The target is the excreted virulence factor EspC (type VII ESX diderm) of Saccharopolyspora shandongensis, or possibly one domain of it. Its binding site is a largely helical surface where glycines and alanines lie among larger hydrophobic and charged side chains.

Target sequence: MSALERVLADVDAALMGISTGQQGIVHAQECLDEAGRPDGLGMLLGSRDEGALHALECADRAANELVRLHQMLSKIHDAVTPVAPVDQRKAGRRSKTVDW

Starting design, an 88-residue minibinder: MMREFLESHERTVKLLLEFLDAIDNEEVIENAKKAIDFHMDAFDSILEGLKGVASEEIIEEMEELKEELREEFEEVKERVRERRRRRR

Predicted complex (target, then binder):
Amino acid sequence: MSALERVLADVDAALMGISTGQQGIVHAQECLDEAGRPDGLGMLLGSRDEGALHALECADRAANELVRLHQMLSKIHDAVTPVAPVDQRKAGRRSKTVDW
Amino acid sequence: MMREFLESHERTVKLLLEFLDAIDNEEVIENAKKAIDFHMDAFDSILEGLKGVASEEIIEEMEELKEELREEFEEVKERVRERRRRRR
Repeated sequence: MSALERVLADVDAALMGISTGQQGIVHAQECLDEAGRPDGLGMLLGSRDEGALHALECADRAANELVRLHQMLSKIHDAVTPVAPVDQRKAGRRSKTVDW
Repeated sequence: MMREFLESHERTVKLLLEFLDAIDNEEVIENAKKAIDFHMDAFDSILEGLKGVASEEIIEEMEELKEELREEFEEVKERVRERRRRRR
């Protein structure tokens, strides 16, 4: 394998790992949303119990952090994506991108 | 960018662990554990993908953080398991 081919393979692996990770973050968000449904955290909303209020705060903060993580992964993905025009023919000449 | 990402990952997992440690509802506990599992698996996928492009220093930091958070996750799961046993 040439040095160039090795670099391109490493970039592809990184993009795949980041994309898979983003899918995992979306799944984590879905699980946290399910935990917050009325049967779960909704029963706690009327509580003045200090432990229940703490749990609600942690869930809210975690949900916000997951959104932020998803955004950071998009930025990392973009930073890894090559923008050099030299090999653009292989990646974008074709109609995987179709119209837009 | 990578330091900020690692800090955010650590904060997120620790928040999820605090959430898991504070709840008693069986369904909520199971969903919280799933959320943490997906998050940890996501980090592992990113770590594996970055091995060819990230510096050895960054990879070592990611591996250390992964090990640390896994230990904390196991500790919290054990506390939750013991807490539920005592309530039966």

All structures and changes in binding described here are computed, and none has been checked by measurement. Mutations are always in the binder, and each variant is built on and compared with the incumbent, the best design so far.

## Variant 1

Does p.Ile23Val + p.Glu27Lys damage binding to the target?

Prediction: It doesn't; binding improves greatly. Glu27, in the binder's second helix, sits near the like-charged target Glu34, whereas Lys27 forms salt bridges with target Glu34 and Asp39. Loop position 23 only grazes target Ala55 with either side chain. Turning repulsion into attraction is the likelier cause, though neither mutation is tested alone. Both are carried forward.

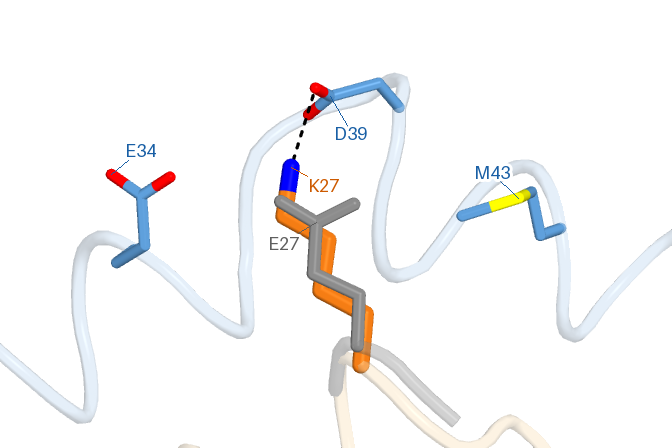
The p.Glu27Lys site, with the old side chain gray, the new one orange, and target Glu34, Asp39 and Met43 blue. Each close-up shows one of several predicted models, with close polar atoms joined by dashes; the text counts only contacts that most of the models share.

## Variant 2

Is the p.Thr12Tyr + p.Ala42Trp variant expected to keep, gain or lose binding?

Prediction: It is likely to lose a great deal. In the incumbent, first-helix Thr12 nestles against target Glu65, Leu66 and Leu69, and second-helix Ala42 against target Gly21, Gly24 and Ile25. The variant cannot be placed reliably, perhaps because these snug spots leave no room for aromatic rings.

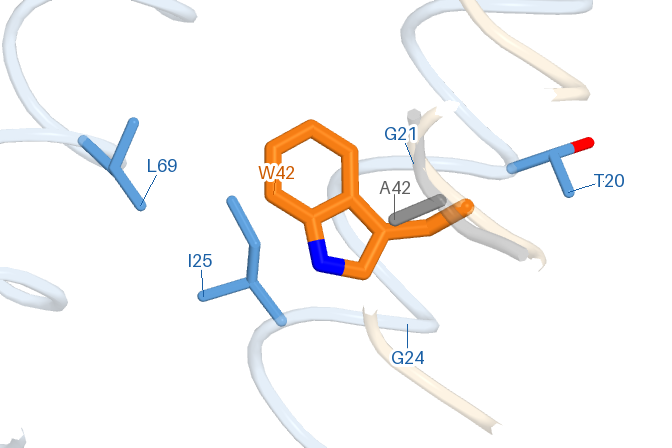
The p.Ala42Trp site with target Gly21, Gly24 and Ile25.

## Variant 3

Is the interaction likely to be reinforced by p.Leu15Lys + p.Ala22Tyr?

Prediction: No, it is likely to be badly undermined. First-helix Leu15 rests against target Arg61 and Ala62; lysine trades that packing for a positive charge beside the arginine, a plausible penalty. Tyr22 meets target Gly51 and His54 instead of Ala55, which the alanine touches.

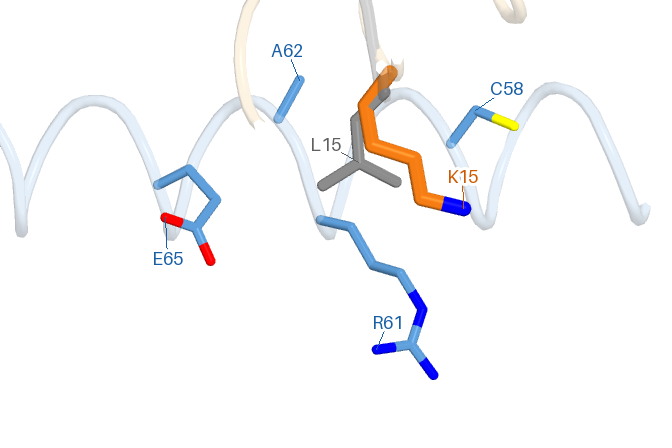
The p.Leu15Lys site with target Arg61 and Ala62.

## Variant 4

Does the p.Glu18Ser + p.Phe38Gln variant outperform the incumbent?

Prediction: No, it underperforms by a wide margin. In the first helix, the shorter Ser18 keeps target Cys58 but loses His54. In the second, Phe38 covers target His27, Ala28 and Cys31, and the polar glutamine gives up Cys31. Reduced surface coverage at either position could be responsible.

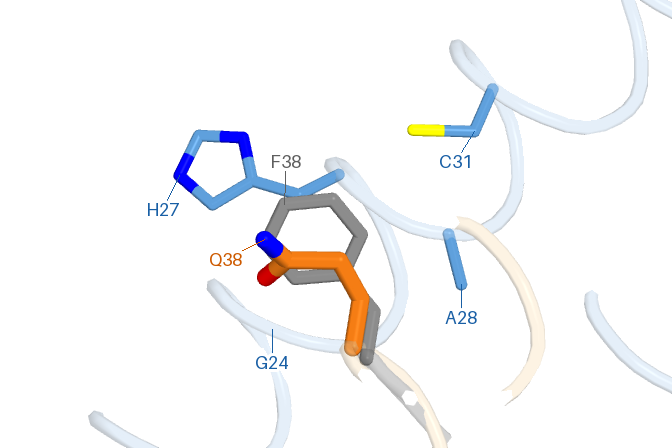
The p.Phe38Gln site with target His27, Ala28 and Cys31.

## Variant 5

In the model, does p.Asn25Asp + p.Gly52Asp tighten or loosen the complex?

Prediction: It loosens the complex severely, leaving no dependable binding geometry. Both positions lie in loops: Asn25 has no lasting partner, and Gly52 just brushes target Asp10. Such sparse contacts explain little, although Asp52 might repel Asp10 or strain a turn that suits glycine.

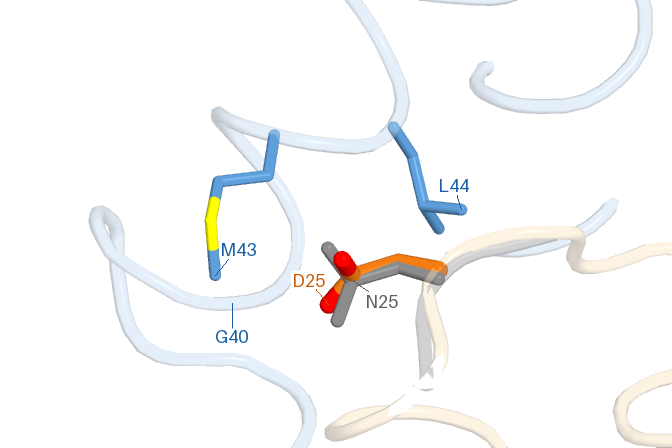
The p.Asn25Asp site, laid onto the incumbent's pose, with target Gly40, Met43 and Leu44.

## Variant 6

How would binding shift if the binder took on p.Leu16Phe + p.Gly49Ser?

Prediction: It would likely weaken sharply. Phe16 keeps the leucine's contacts with target Leu32 and Ala62 and adds Leu66. Second-helix Gly49 makes a backbone-to-backbone hydrogen bond with target Ala14; Ser49 touches target Ala14 and Gly17 but lacks that bond. Either larger side chain may hold the helices apart.

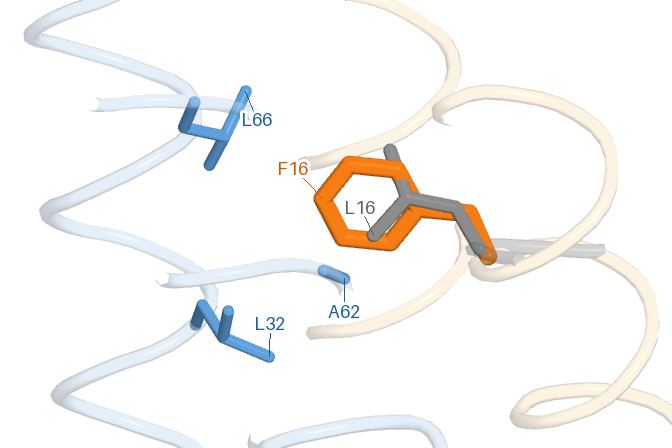
The p.Leu16Phe site with target Leu32, Ala62 and Leu66.

## Variant 7

Does p.Phe5Ile + p.Phe38Val harm binding?

Prediction: It does; binding suffers heavily. Phe5, early in the first helix, spans target Leu69, Leu73 and Ile76, but isoleucine misses Ile76. Val38 touches target Gly24 in place of His27, Ala28 and Cys31. Binder Ser8 and Thr12 also lose contacts. Hydrophobicity without the reach of the rings appears insufficient.

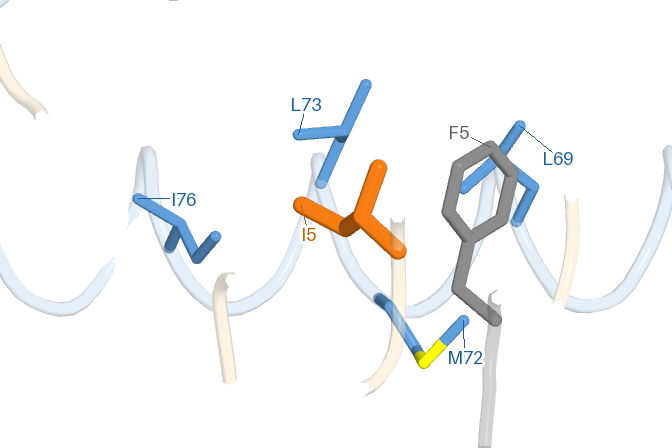
The p.Phe5Ile site with target Leu69, Leu73 and Ile76.

## Variant 8

Should the p.Arg11Asn + p.Leu15Val variant keep, gain or lose binding?

Prediction: It is likely to keep it, about level with the incumbent, which stays. Asn11 gives up the arginine's salt bridge to target Glu65 but also removes a positive charge near target Arg68. Val15 preserves the packing against target Arg61 and Ala62. Binder Ser8 loses its hydrogen bond to target Glu65, while binder Glu18 gains a salt bridge to target Arg61. These changes may cancel.

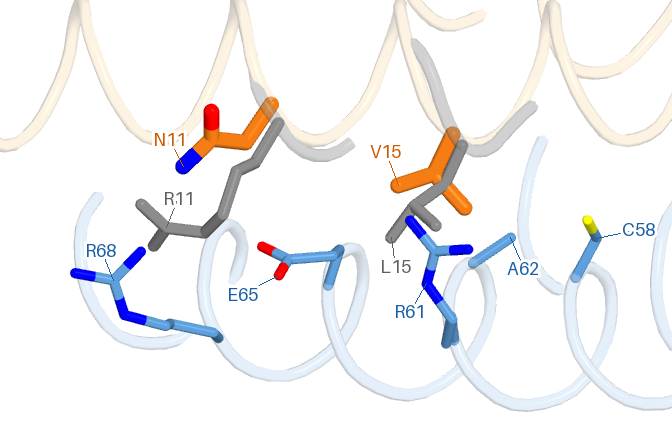
The p.Arg11Asn + p.Leu15Val sites with target Arg61, Ala62, Glu65 and Arg68.

## Variant 9

Is p.Glu4Asp + p.Ser45Arg likely to reinforce the interaction?

Prediction: No, it probably undermines it substantially. In the incumbent, Glu4 only skims target Arg68 and Met72, and the shorter aspartate skims Met72 alone. Second-helix position 45 lies against target Thr20 as serine or arginine. The contacts do not account for so large a loss.

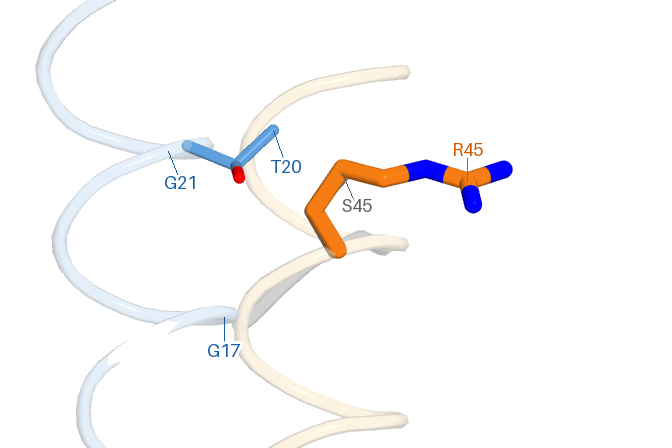
The p.Ser45Arg site with target Gly17, Thr20 and Gly21.

## Variant 10

Is it correct that p.Val23Ala + p.Ala42Arg outperforms the incumbent?

Prediction: No, it falls far short, and its position on the target is uncertain. Val23 has little contact to lose, but Ala42 sits directly against target Gly21, Gly24 and Ile25. Glycines let a neighbouring helix come very close, so arginine, like tryptophan earlier, probably does not fit.

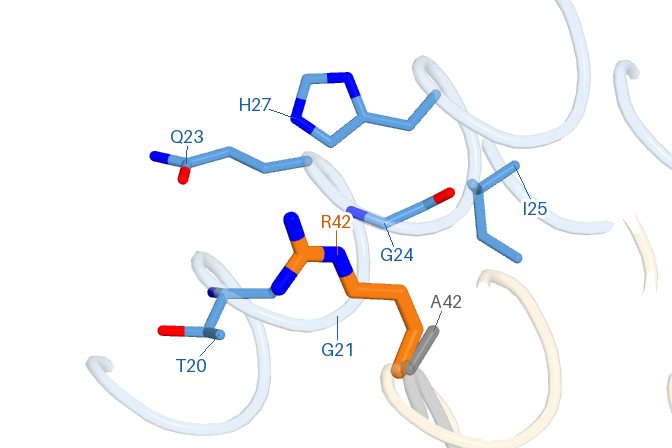
The p.Ala42Arg site, laid onto the incumbent's pose, with target Gly21, Gly24 and Ile25.

## Variant 11

Does p.Asp24Val + p.Phe38Met tighten or loosen the modelled complex?

Prediction: It loosens it, plainly though not drastically. Loop residue Asp24 has no regular partner, and valine merely brushes target Ser47. Met38 retains target His27 and Ala28 but loses Cys31, and binder Lys27 loses its salt bridge to target Asp39. A flexible chain may substitute only partly for a flat ring.

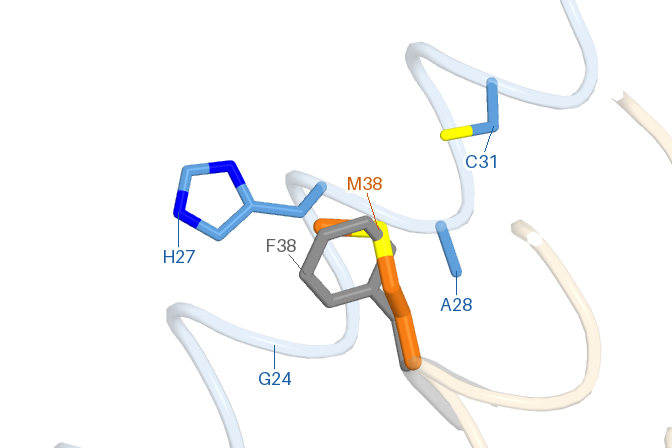
The p.Phe38Met site with target His27, Ala28 and Cys31.

## Variant 12

How would binding respond to p.Thr12Ala + p.Val53Arg?

Prediction: It would probably weaken greatly, and no convincing arrangement emerges. Alanine may underfill the space Thr12 occupies among target Glu65, Leu66 and Leu69. Arginine may be too long or polar to replace loop residue Val53 against target Asp10 and Ala14, despite the acid nearby.

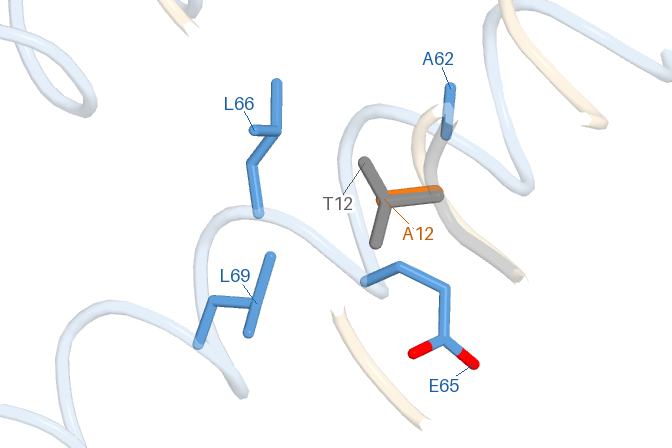
The p.Thr12Ala site, laid onto the incumbent's pose, with target Glu65, Leu66 and Leu69.

## Variant 13

Is binding damaged by p.Ala35Val + p.Ile46Thr?

Prediction: It is, and severely. In the second helix, Val35 extends the alanine's contact with target Ala28 to Cys31 and Leu32, which could mean crowding. Ile46 sits against target Gly21 and Leu73, whereas threonine only grazes these, Gly17 and Ile18. Its hydroxyl may suit this nonpolar patch poorly.

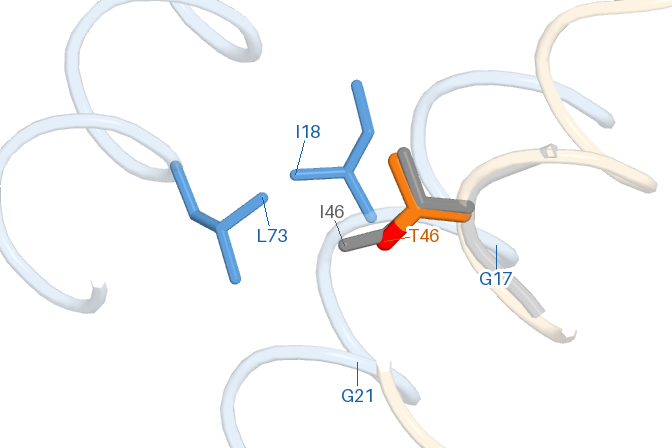
The p.Ile46Thr site with target Gly17, Ile18, Gly21 and Leu73.

## Variant 14

Is p.Glu4Gln + p.Thr12His expected to keep, gain or lose binding?

Prediction: A large loss is likely, with no trustworthy placement on the target. Glu4 is peripheral, so suspicion falls on replacing Thr12 beside target Glu65, Leu66 and Leu69. Tyrosine, alanine and histidine there all accompany the same result, suggesting a need for threonine's size and shape, though each has a companion mutation.

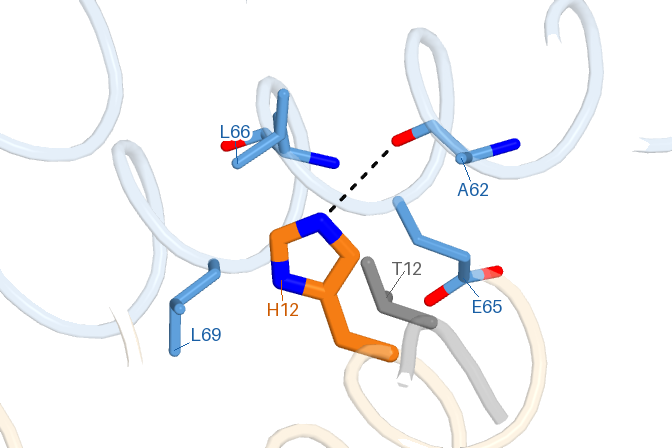
The p.Thr12His site with target Glu65, Leu66 and Leu69.

## Variant 15

Would p.Asp24Glu + p.Lys27Glu reinforce the interaction?

Prediction: No, it would likely undermine it greatly. Position 24 stays clear of the target with either acid. Restoring Glu27 removes the salt bridges to target Glu34 and Asp39, and binder Phe19 loses target Leu41. Because Val23 is still present, this supports Lys27 as the source of the gain in variant 1.

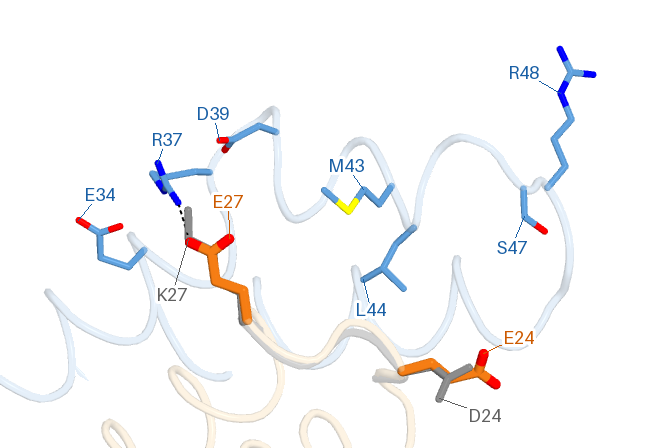
The p.Asp24Glu + p.Lys27Glu sites with target Glu34, Asp39 and Ser47.

## Variant 16

Does the p.Ala22Ser + p.Ile46Val variant outperform the incumbent?

Prediction: Yes, it clearly does. Ser22 keeps the alanine's contact with target Ala55. Val46, shorter than isoleucine but still nonpolar, keeps target Leu73 and releases Gly21. Binder Phe5 gains target Met72 and binder His39 gains target Leu66, while binder His39 and Ala42 leave target Ile25. The helices may settle more comfortably, but neither mutation can be credited alone. Both are carried forward into the new incumbent.

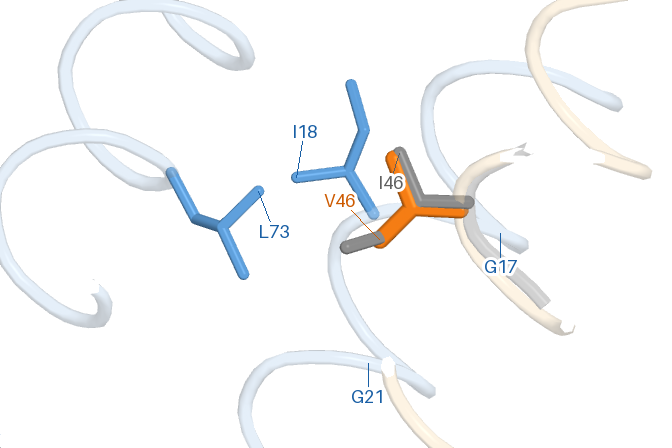
The p.Ile46Val site with target Gly21 and Leu73.

## Variant 17

In the model, is the complex tighter or looser with p.Phe38Tyr + p.Arg88Gln?

Prediction: Neither; it is essentially unchanged, so the incumbent stays. Tyr38 covers target His27, Ala28 and Cys31 as phenylalanine does, which glutamine, valine and methionine do not. The aromatic ring seems to be what counts. Position 88, at the binder's C terminus, engages the target with neither residue.

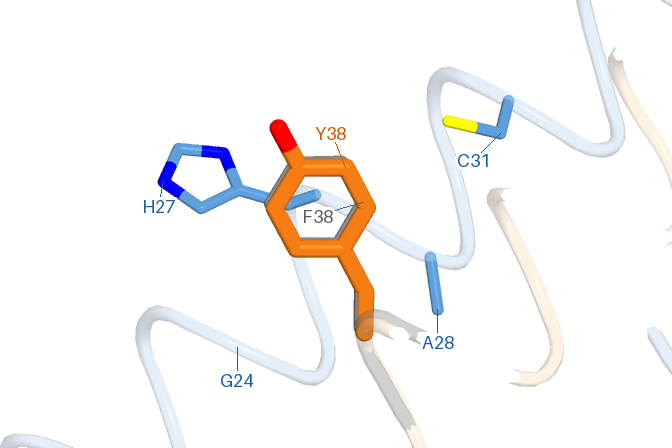
The p.Phe38Tyr site with target His27, Ala28 and Cys31.

## Variant 18

How would binding shift with p.Glu4Lys + p.His9Gln?

Prediction: It would probably not shift, and the incumbent stays. Position 4 only brushes target Met72 whichever charge it carries. Gln9 meets target Leu69 more fully than histidine does, while binder His39 loses target Leu66. These first-helix positions appear to lie at a tolerant edge of the interface.

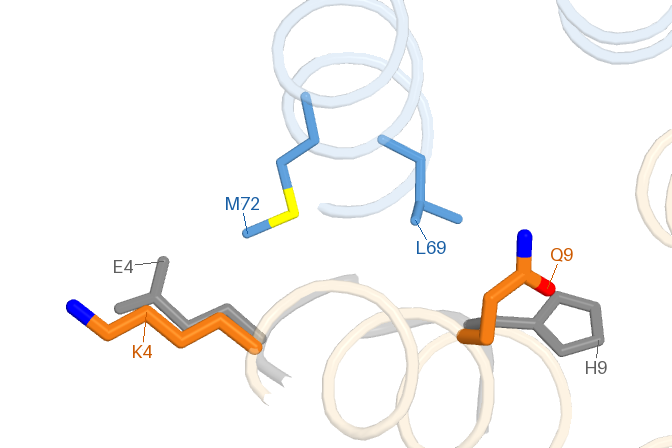
The p.Glu4Lys + p.His9Gln sites with target Leu69 and Met72.

## Variant 19

Does p.Ala35Trp + p.Ala42Trp impair binding?

Prediction: It does; binding suffers greatly, and the model finds no reliable fit. Ala35 faces target Ala28, and Ala42 faces target Gly21 and Gly24. With such small residues on both sides, the helices approach closely, and tryptophans probably wedge them apart.

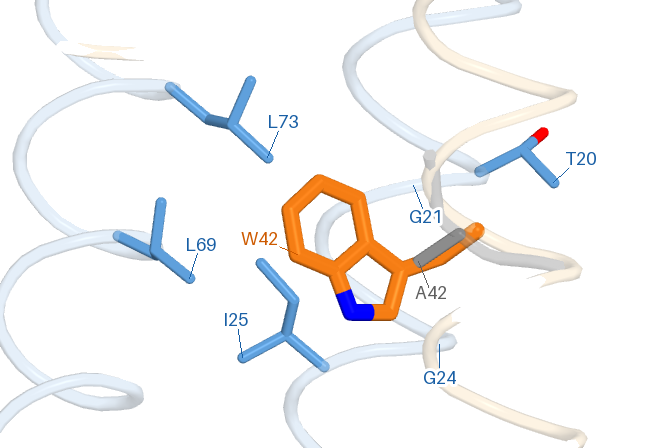
The p.Ala42Trp site, laid onto the incumbent's pose, with target Gly21, Gly24 and Ile25.

## What the target wants

The best design is variant 16, which carries p.Ala22Ser + p.Ile23Val + p.Glu27Lys + p.Ile46Val. It has a confidently modelled interface and is predicted to bind far better than the starting design.

Final sequence: MMREFLESHERTVKLLLEFLDSVDNEKVIENAKKAIDFHMDAFDSVLEGLKGVASEEIIEEMEELKEELREEFEEVKERVRERRRRRR

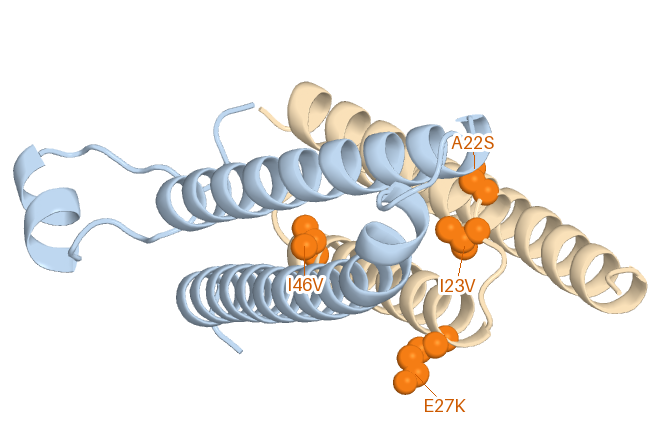
The whole final complex, with the target pale blue, the binder pale orange, and side chains that differ from the start as orange spheres.

The predictions favor two closely fitting binder helices, although paired mutations make each position's preference an inference. On the first helix, they favor Phe5 across target Leu69, Met72, Leu73 and Ile76, and Thr12 against target Glu65, Leu66 and Leu69. Position 15 suits leucine or valine beside target Arg61, and position 22 suits a small residue. Leu16 and Phe19, the latter never varied, supply hydrophobic contact around target Leu32.

On the second helix, they favor phenylalanine or tyrosine at 38, alanines at 35 and 42, a compact nonpolar valine at 46 against target Leu73, and Gly49 for its backbone hydrogen bond to target Ala14. Lysine is preferred at 27, near target Glu34 and Asp39, although its salt bridges are not among the final model's contacts.

The changes to avoid are bulk facing the target's glycines and alanines, loss of the rings at binder positions 5 and 38, replacement of Thr12, a positive charge at 15 and an acid at 27.